Q: What surface does this nanobody cover on its target, ADP-ribosylation factor from Euplotes crassus?

Target: MGVFVSIWDKLFGEEDKNFKILILGLDQAGKTTILEKIQGKMDGEPVPTIGYNHQKVRMRNVSLDAWDLSGQERMRKIWKHYFVDTGGIIFVIDCTDFDRIEIAKDELNYLLAEPELMNIPILILANKQDIPEAMGVSQLRKNLGVVEEEHKRRIKIQESSAIQDEGLDAGFEWLVKILTNEEDDE

Starting binder: QVQLVESGGGLVQAGDSLRLSCAASGLTIKNNSMGWFRQAPGREREFVASIYPNGSTLYGTDSVKGRFAISRDNAKNTMYLQMNSLKPEDTAVYYCAATPPKRGYPNKIYWGQGTQVTVSS

This is the structural model for those sequences.
């Protein structure tokens, strides 16, 4: 299987634009693995930067910026500076972490309450589906409480296993189509 | 200049209904993403509902789905929030917001001044 060009490479074709994508979620949700999988799917030279609070990778006109969410109000105010030029969000949920699903819900609700993000697509990755006990997307949707017509609008929930590279391409395809402003979401 | 004016708030009892209106001028609601947000004293702003140019809708929390309905009348350039089975927890100032689809994508937000909804038990 050698000829598939990654959906991510479509962003490189928009040379006059810079795409900033935030990868958000609680610690241990799989953000680093997702960041690595995205890098491996793009035809470019990554320029990594690792800070105390986040990982950032730039590849040509694309910037991936992964942040651990904590639920602290002070840290949320810091993130606000990074929302202004953000084109998309990947929100990663560890579906085996039942004890912190309510914290993840609270962080998602904070993002939804931010008016500057009202037009920004949020791809929710229901991650770690390689583990049999993981909460499936149907139950996750009930727990999150965001249920309305997700297609052609702000939110998509996608089952994934970042470690096994499963489900990621379908979610990324949705996100990239919106970022490239192709007729899918109006 | 863009203006968003909310109306229809007031004091009601639990179980009652209210319909909020957001009349827009200076922009066309059909071409904008439109939303309702609310904020109770001492609490963070909460997303309630949005309606997008293609007519699709999104609702924020379990507590509002099935009870609230967002809609619009493009001929009157007005967005609505129908609130049924109101609870004391719905007490808040309700704001409408609009995000133009172009220029400054998505960093320009227009806000109304808010309308108070108070639900007594």
């Amino acid at each position: 299987m050698g000829v598939f060009v990654s959906i991510w490479d479509k962003l490189f074709g928009e040379e006059d634009k810079n795409f900033k994508i935030l990868i958000l979620g609680l610690d241990q949700a799989g953000k680093t693995t997702i960041l690595e999988k995205i890098q491996g799917k793009m035809d470019g030279e990554p320029v990594p930067t690792i800070g105390y609070n986040h990982q950032k990778v730039r590849m040509r006109n694309v910037s991936l910026d992964a942040w651990d969410l904590s639920g602290q109000e002070r840290m949320r105010k810091i993130w606000k500076h990074y929302f202004v030029d953000t084109g998309g969000i990947i929100f990663v949920i560890d579906c085996t972490d039942f004890d912190r699903i309510e914290i993840a819900k609270d962080e998602l609700n904070y993002l939804l309450a931010e008016p500057e993000l009202m037009n920004i697509p949020i791809l929710i990755l229901a991650n770690k589906q390689d583990i049999p006990e993981a909460m499936g997307v149907s139950q996750l949707r009930k727990n999150l409480g965001v249920v309305e017509e997700e297609h052609k609008r702000r939110i998509k929930i996608q089952e994934s296993s970042a470690i096994q590279d499963e489900g990621l391409d379908a979610g990324f395809e949705w996100l990239v189509k919106i970022l490239t402003n192709e007729e899918d979401d109006e | 200049q863009v203006q968003l004016v909310e109306s229809g708030g007031g004091l009601v009892q639990a179980g009652d209904s209210l319909r909020l209106s957001c009349a827009a001028s200076g922009l066309t609601i059909k071409n904008n993403s439109m939303g309702w947000f609310r904020q109770a004293p001492g609490r963070e702003r909460e997303f309630v509902a949005s309606i997008y140019p293609n007519g699709s809708t999104l609702y924020g929390t379990d507590s509002v789905k099935g009870r609230f309905a967002i809609s619009r009348d493009n001929a009157k350039n007005t967005m609505y929030l129908q609130m049924n089975s109101l609870k004391p927890e719905d007490t808040a100032v309700y704001y409408c917001a609009a995000t133009p689809p172009k220029r400054g994508y998505p960093n320009k937000i227009y806000w109304g001044q808010g309308t108070q909804v108070t639900v007594s038990s």

A: Mainly the target's helix end and loop from Leu112 to Asn119, plus a patch around Arg154. Numbering runs sequentially along each chain, not by an antibody scheme. Every structure and outcome here is a model's prediction, plausible but untested by experiment.

Q: In the binder's CDR2, Tyr52 hydrogen-bonds to the target's Met118 backbone and Leu58 rests against Arg154 and Ile155. Pro106 in CDR3 has no steady partner. Does Y52N/L58F/P106N weaken the interaction?

A: Yes, it is predicted to weaken, with no reliable binding arrangement. The shorter Asn52 may not reach Met118, but the three mutations cannot be separated.

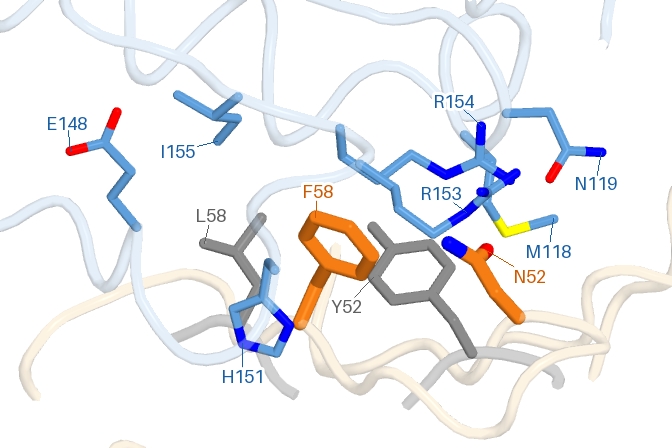
Y52N and L58F near the target's Met118, Arg154 and Ile155, with old side chains gray, new ones orange and target residues blue. These views use one predicted model apiece and draw its polar contacts as dashes; some don't hold up in repeat predictions, and the text doesn't count them.

Q: The binder's Ser56 in CDR2 makes no steady contact, and Ala97 in CDR3 grazes the target's Met118. Does S56Y/A97F make a weaker binder?

A: Yes, a weaker one in the prediction, with its placement uncertain. Aromatic rings may crowd sites that held small side chains.

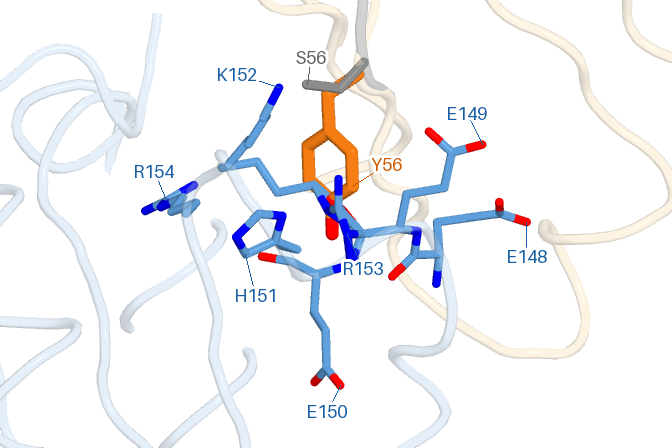
S56Y laid onto the earlier pose, near the target's Glu148 to Arg154.

Q: The binder's Ser33 in CDR1 hydrogen-bonds to the target's Asn119, Thr99 in CDR3 lies against Asn119, and Asn54 in CDR2 meets Glu186. Weaker or stronger with S33V/N54D/T99V?

A: Predicted weaker, without a dependable pose. The valines remove hydroxyls beside the polar Asn119, which could be the cost.

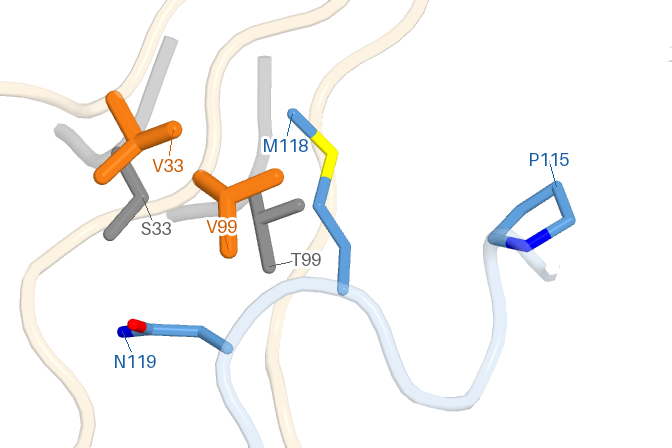
S33V and T99V with the target's Pro115, Met118 and Asn119.

Q: The binder's Gly35 in CDR1 brushes the target's Met118, Tyr59 in CDR2 has no steady partner, and Thr99 meets Asn119. Does G35R/Y59W/T99V improve binding?

A: No, predicted binding worsens and the position becomes unclear. A long, charged arginine may fit poorly beside the hydrophobic Met118, though any of the three could be responsible.

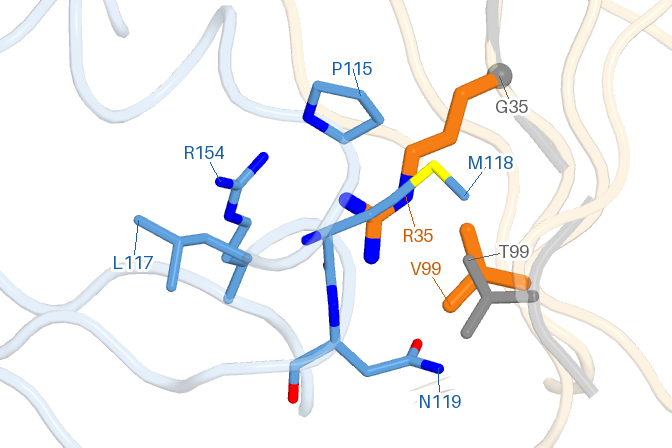
G35R and T99V laid onto the earlier pose, near the target's Pro115, Met118 and Asn119.

Q: Besides Tyr52 at the target's Met118 and Leu58 at Arg154 and Ile155, the binder has Asn107 in CDR3, just reaching Val84. With Y52R/L58R/N107V, would binding get stronger?

A: No, it is expected to weaken, and no convincing complex emerges. Two added positive charges near the target's Arg153 and Arg154 might be repelled.

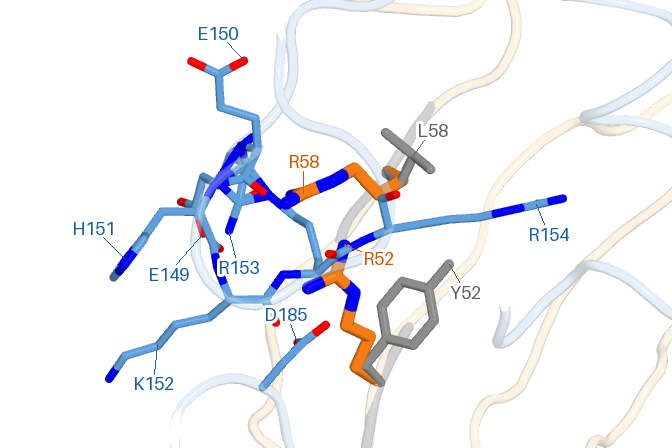
Y52R and L58R laid onto the earlier pose, near the target's His151, Arg153 and Arg154.

Q: The binder's Ile109 in CDR3 sits against the target's Pro115 and Glu116. Would I109V compromise the hold?

A: Unlikely; the predicted hold tightens, and this mutant becomes the running best. Val109 keeps both partners. Being one carbon smaller, it may fit more comfortably, though the contacts show no clear cause.

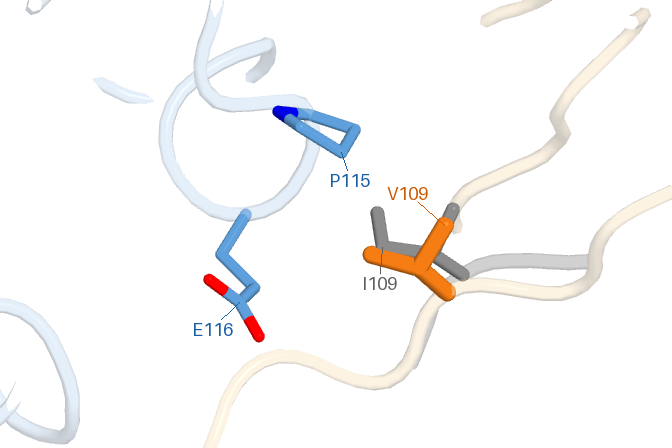
I109V beside the target's Pro115 and Glu116.

Q: The binder's Leu58 still lies against the target's Arg154 and Ile155. Does L58R alone weaken the interaction?

A: Yes, the modelled interaction weakens. Arg58 hydrogen-bonds to the target's Asn109, touches Leu112 and forms a salt bridge with Glu149, but the pose shifts. The binder's Ser33 gains Met118 and Phe47 gains Ala113, while Phe37 loses both and Arg45 loses its hydrogen bond to the Ala113 backbone. The new polar contacts apparently do not repay the disturbed framework grip.

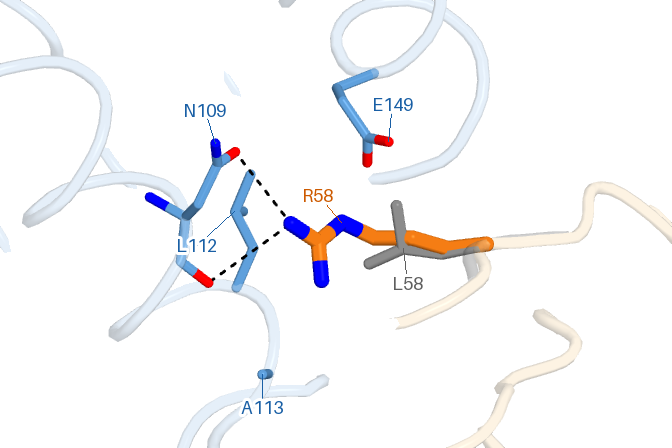
L58R, with the old binder laid onto the new pose, near the target's Asn109, Leu112 and Glu149.

Q: The binder's Pro53 in CDR2 has no steady target contact. Does P53G make a weaker binder?

A: Yes, far weaker by prediction, with no trustworthy pose. Proline restricts the backbone and glycine frees it, so the loop presenting Tyr52 may lose its shape.

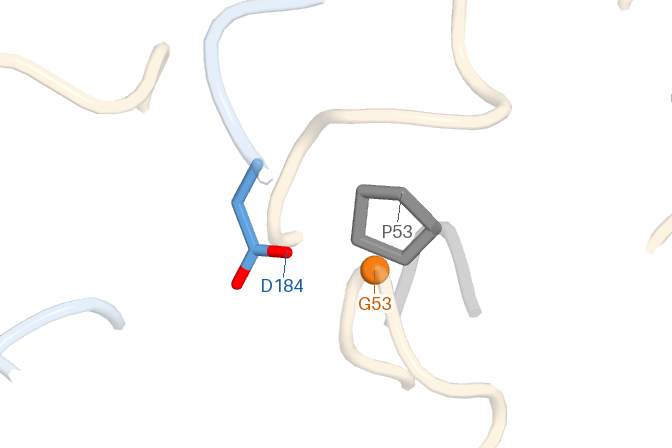
P53G near the target's Asp184.

Q: In the running best, Tyr59 grazes the target's Val147. In CDR3, Arg103 has no steady partner and Tyr105 covers Asp85, Thr86 and Gly87. Weaker or stronger with Y59L/R103V/Y105P?

A: Stronger, as modelled, and all three carry forward in the running best. Leu59 lightly touches Val146 and Val147, Val103 meets the helix residue Leu179, and Pro105 lies against Val84, Asp85 and Thr86. Added hydrophobic contact and a stiffer CDR3 might help, but the credit is shared.

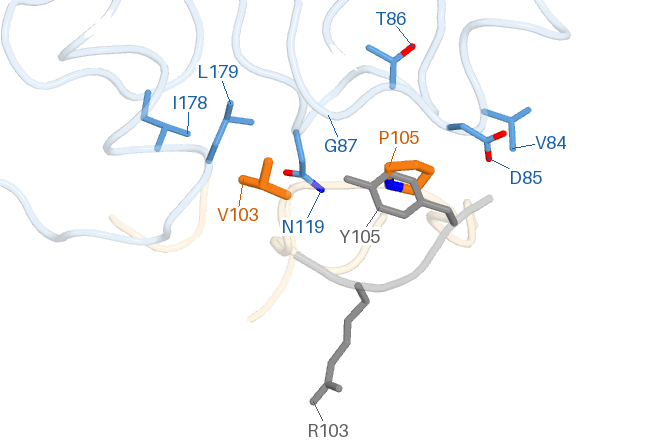
R103V and Y105P with the target's Val84 to Gly87, Ile178 and Leu179.

Q: Neither Asn54 nor Asn107 of the binder now touches the target steadily. Does N54D/N107S improve binding?

A: Yes, predicted binding improves, making this the running best. Neither new residue finds a steady partner, and Val103 loses Leu179, so the contacts do not explain the gain. Asp54 is evidently acceptable here, despite appearing in an earlier losing mutant.

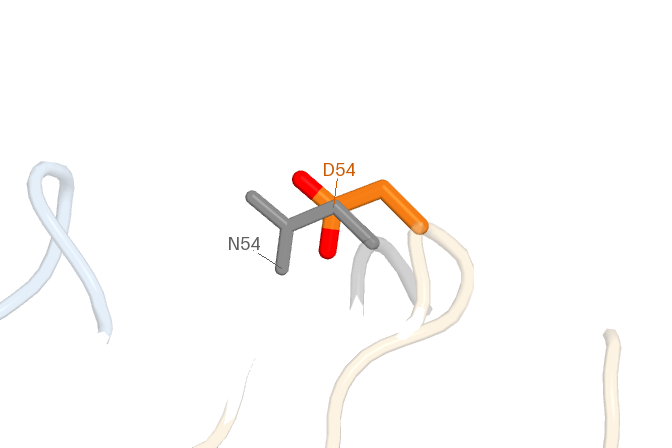
N54D, with no target residue close enough to draw.

Q: The binder's Ser33 hydrogen-bonds to the target's Asn119, Leu58 leans on Arg154, and Thr99 now meets Met118. With S33V/L58A/T99V, would binding get stronger?

A: No, it is predicted to weaken greatly. Val33 touches Met118 and Asn119 without the hydrogen bond, Ala58 meets His151 and Arg153 instead, and Val99 stays on Met118. The binder's Pro101 and Lys102 gain backbone hydrogen bonds to Asn119, and Phe47 reaches Arg153, but Tyr52 and Ser56 both lose His151. Losing the serine hydroxyl and the leucine's bulk may unseat CDR2.

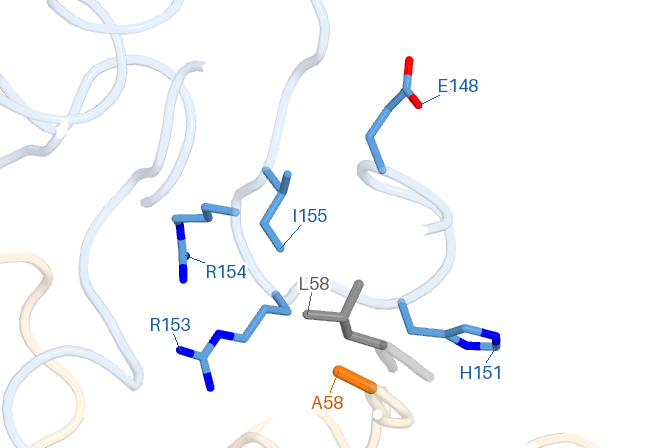
L58A near the target's His151, Arg153 and Arg154.

Q: The binder's Ile29 in CDR1 makes no steady contact. Would I29F compromise the hold?

A: Yes, the computed hold is much poorer. Phe29 has no steady partner either, yet the target's Arg154 passes from the binder's Leu58 to Tyr52. The larger ring may disturb the binder's own packing and shift its loops.

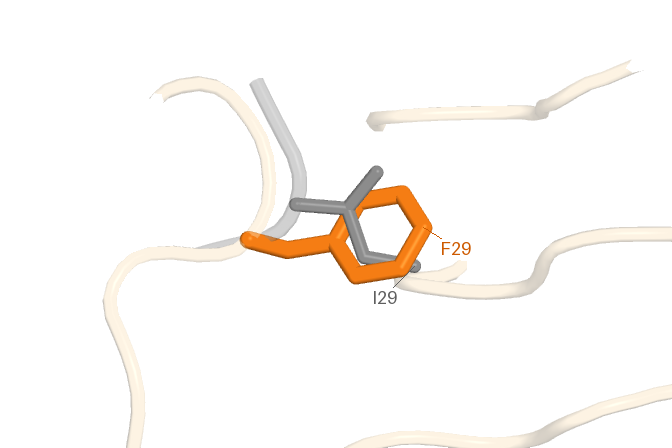
I29F, with no target residue within drawing range.

Q: The binder's Lys30 in CDR1 has no steady partner, and Pro101 in CDR3 skims the target's Asn119. Does K30S/P101D weaken the interaction?

A: No, the predicted interaction is essentially unaffected, and the running best stays. Ser30 remains free and Asp101 skims Asn119 too, suggesting tolerant positions at the edge.

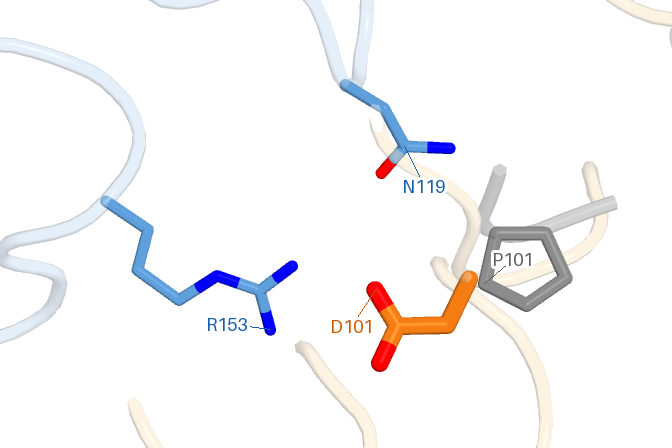
P101D near the target's Asn119 and Arg153.

Q: The binder's Tyr52 bonds to the target's Met118 backbone and rests on His151, while Leu59 now lies against Glu148. Does Y52L/L59I make a weaker binder?

A: Yes, a much weaker one in the model. Leu52 only brushes Met118, Arg153 and Arg154, and Ile59 grazes Val147. The binder's Ser56 loses its hydrogen bond to His151, although Asp62 gains a salt bridge with Lys105 and Lys65 meets Val147. Tyrosine's hydroxyl and ring probably link two target loops as leucine cannot, but L59I may contribute.

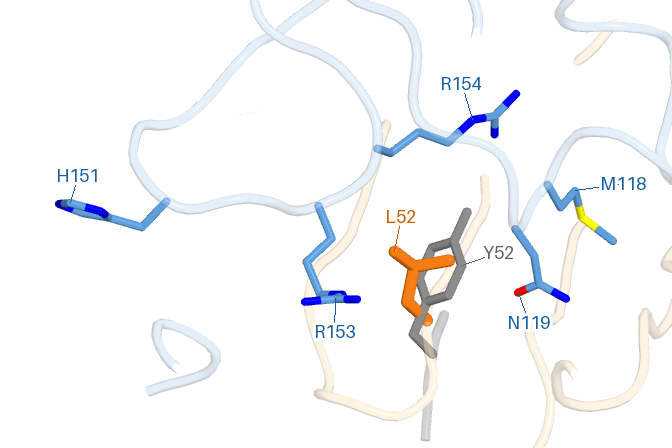
Y52L with the target's Met118, His151, Arg153 and Arg154.

Q: The binder's Thr57 in CDR2 hydrogen-bonds to the target's Glu150 and pairs backbone to backbone with His151, and Pro105 touches Asp85. Weaker or stronger with T57S/P105G?

A: Neither; predicted binding is about the same, so the running best stays. Ser57 keeps both bonds, suggesting threonine's methyl is dispensable. Gly105 lightly touches Asp85, Thr86 and Ile120, and the binder's Glu44 gains a salt bridge with Arg76.

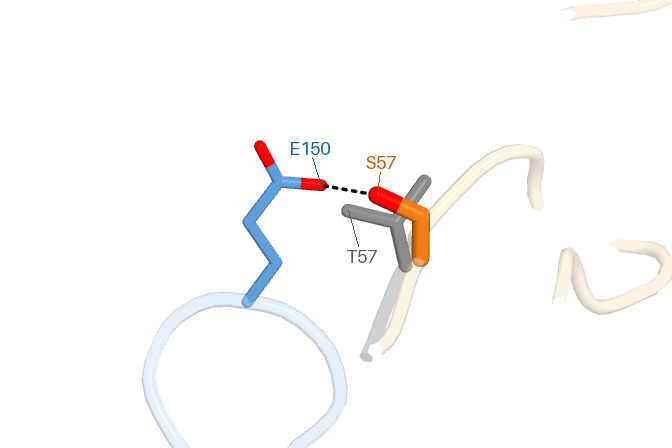
T57S beside the target's Glu150.

Q: Which design comes out best overall?

A: The one carrying N54D/Y59L/R103V/Y105P/N107S/I109V. It is predicted to bind far better than the start, with a confidently modelled interface.

Final binder: QVQLVESGGGLVQAGDSLRLSCAASGLTIKNNSMGWFRQAPGREREFVASIYPDGSTLLGTDSVKGRFAISRDNAKNTMYLQMNSLKPEDTAVYYCAATPPKVGPPSKVYWGQGTQVTVSS

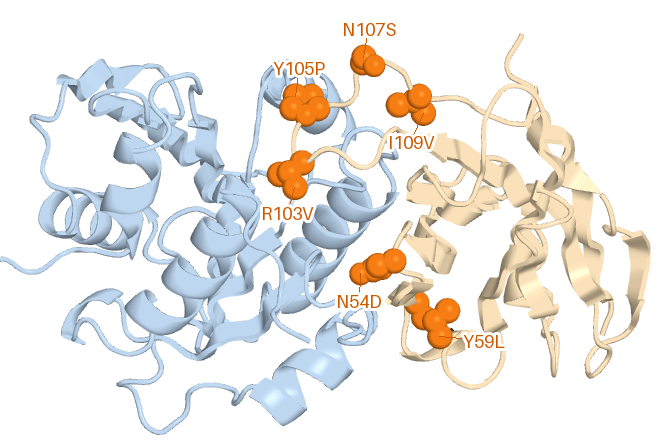
The final complex, target pale blue and binder pale orange, with side chains that differ from the start as orange spheres.

Q: What does this target want from a binder?

A: The predictions favor hydrophobic cover for the target's Leu112, Ala113, Pro115 and Met118, supplied by the framework's Phe37, Phe47 and Trp111 and a compact Val109 in CDR3. Around it sit polar anchors: the binder's Arg45 to Ala113 and Glu114, Ser33 to Asn119, and Tyr52 to the Met118 backbone. Small hydroxyl side chains at binder positions 56 and 57 suit the target's His151 and Glu150, and leucine at 58 suits Arg154.

They also favor keeping the binder's Pro53 and Ile29, probably for loop shape, while positions 30, 101 and 105 look more forgiving. Avoid arginine at 58, glycine at 53 and phenylalanine at 29. Replacing Tyr52, putting valine at 33 or 99, and adding bulk at 35, 56 or 97 also look risky, though these fared poorly only in combination with other mutations.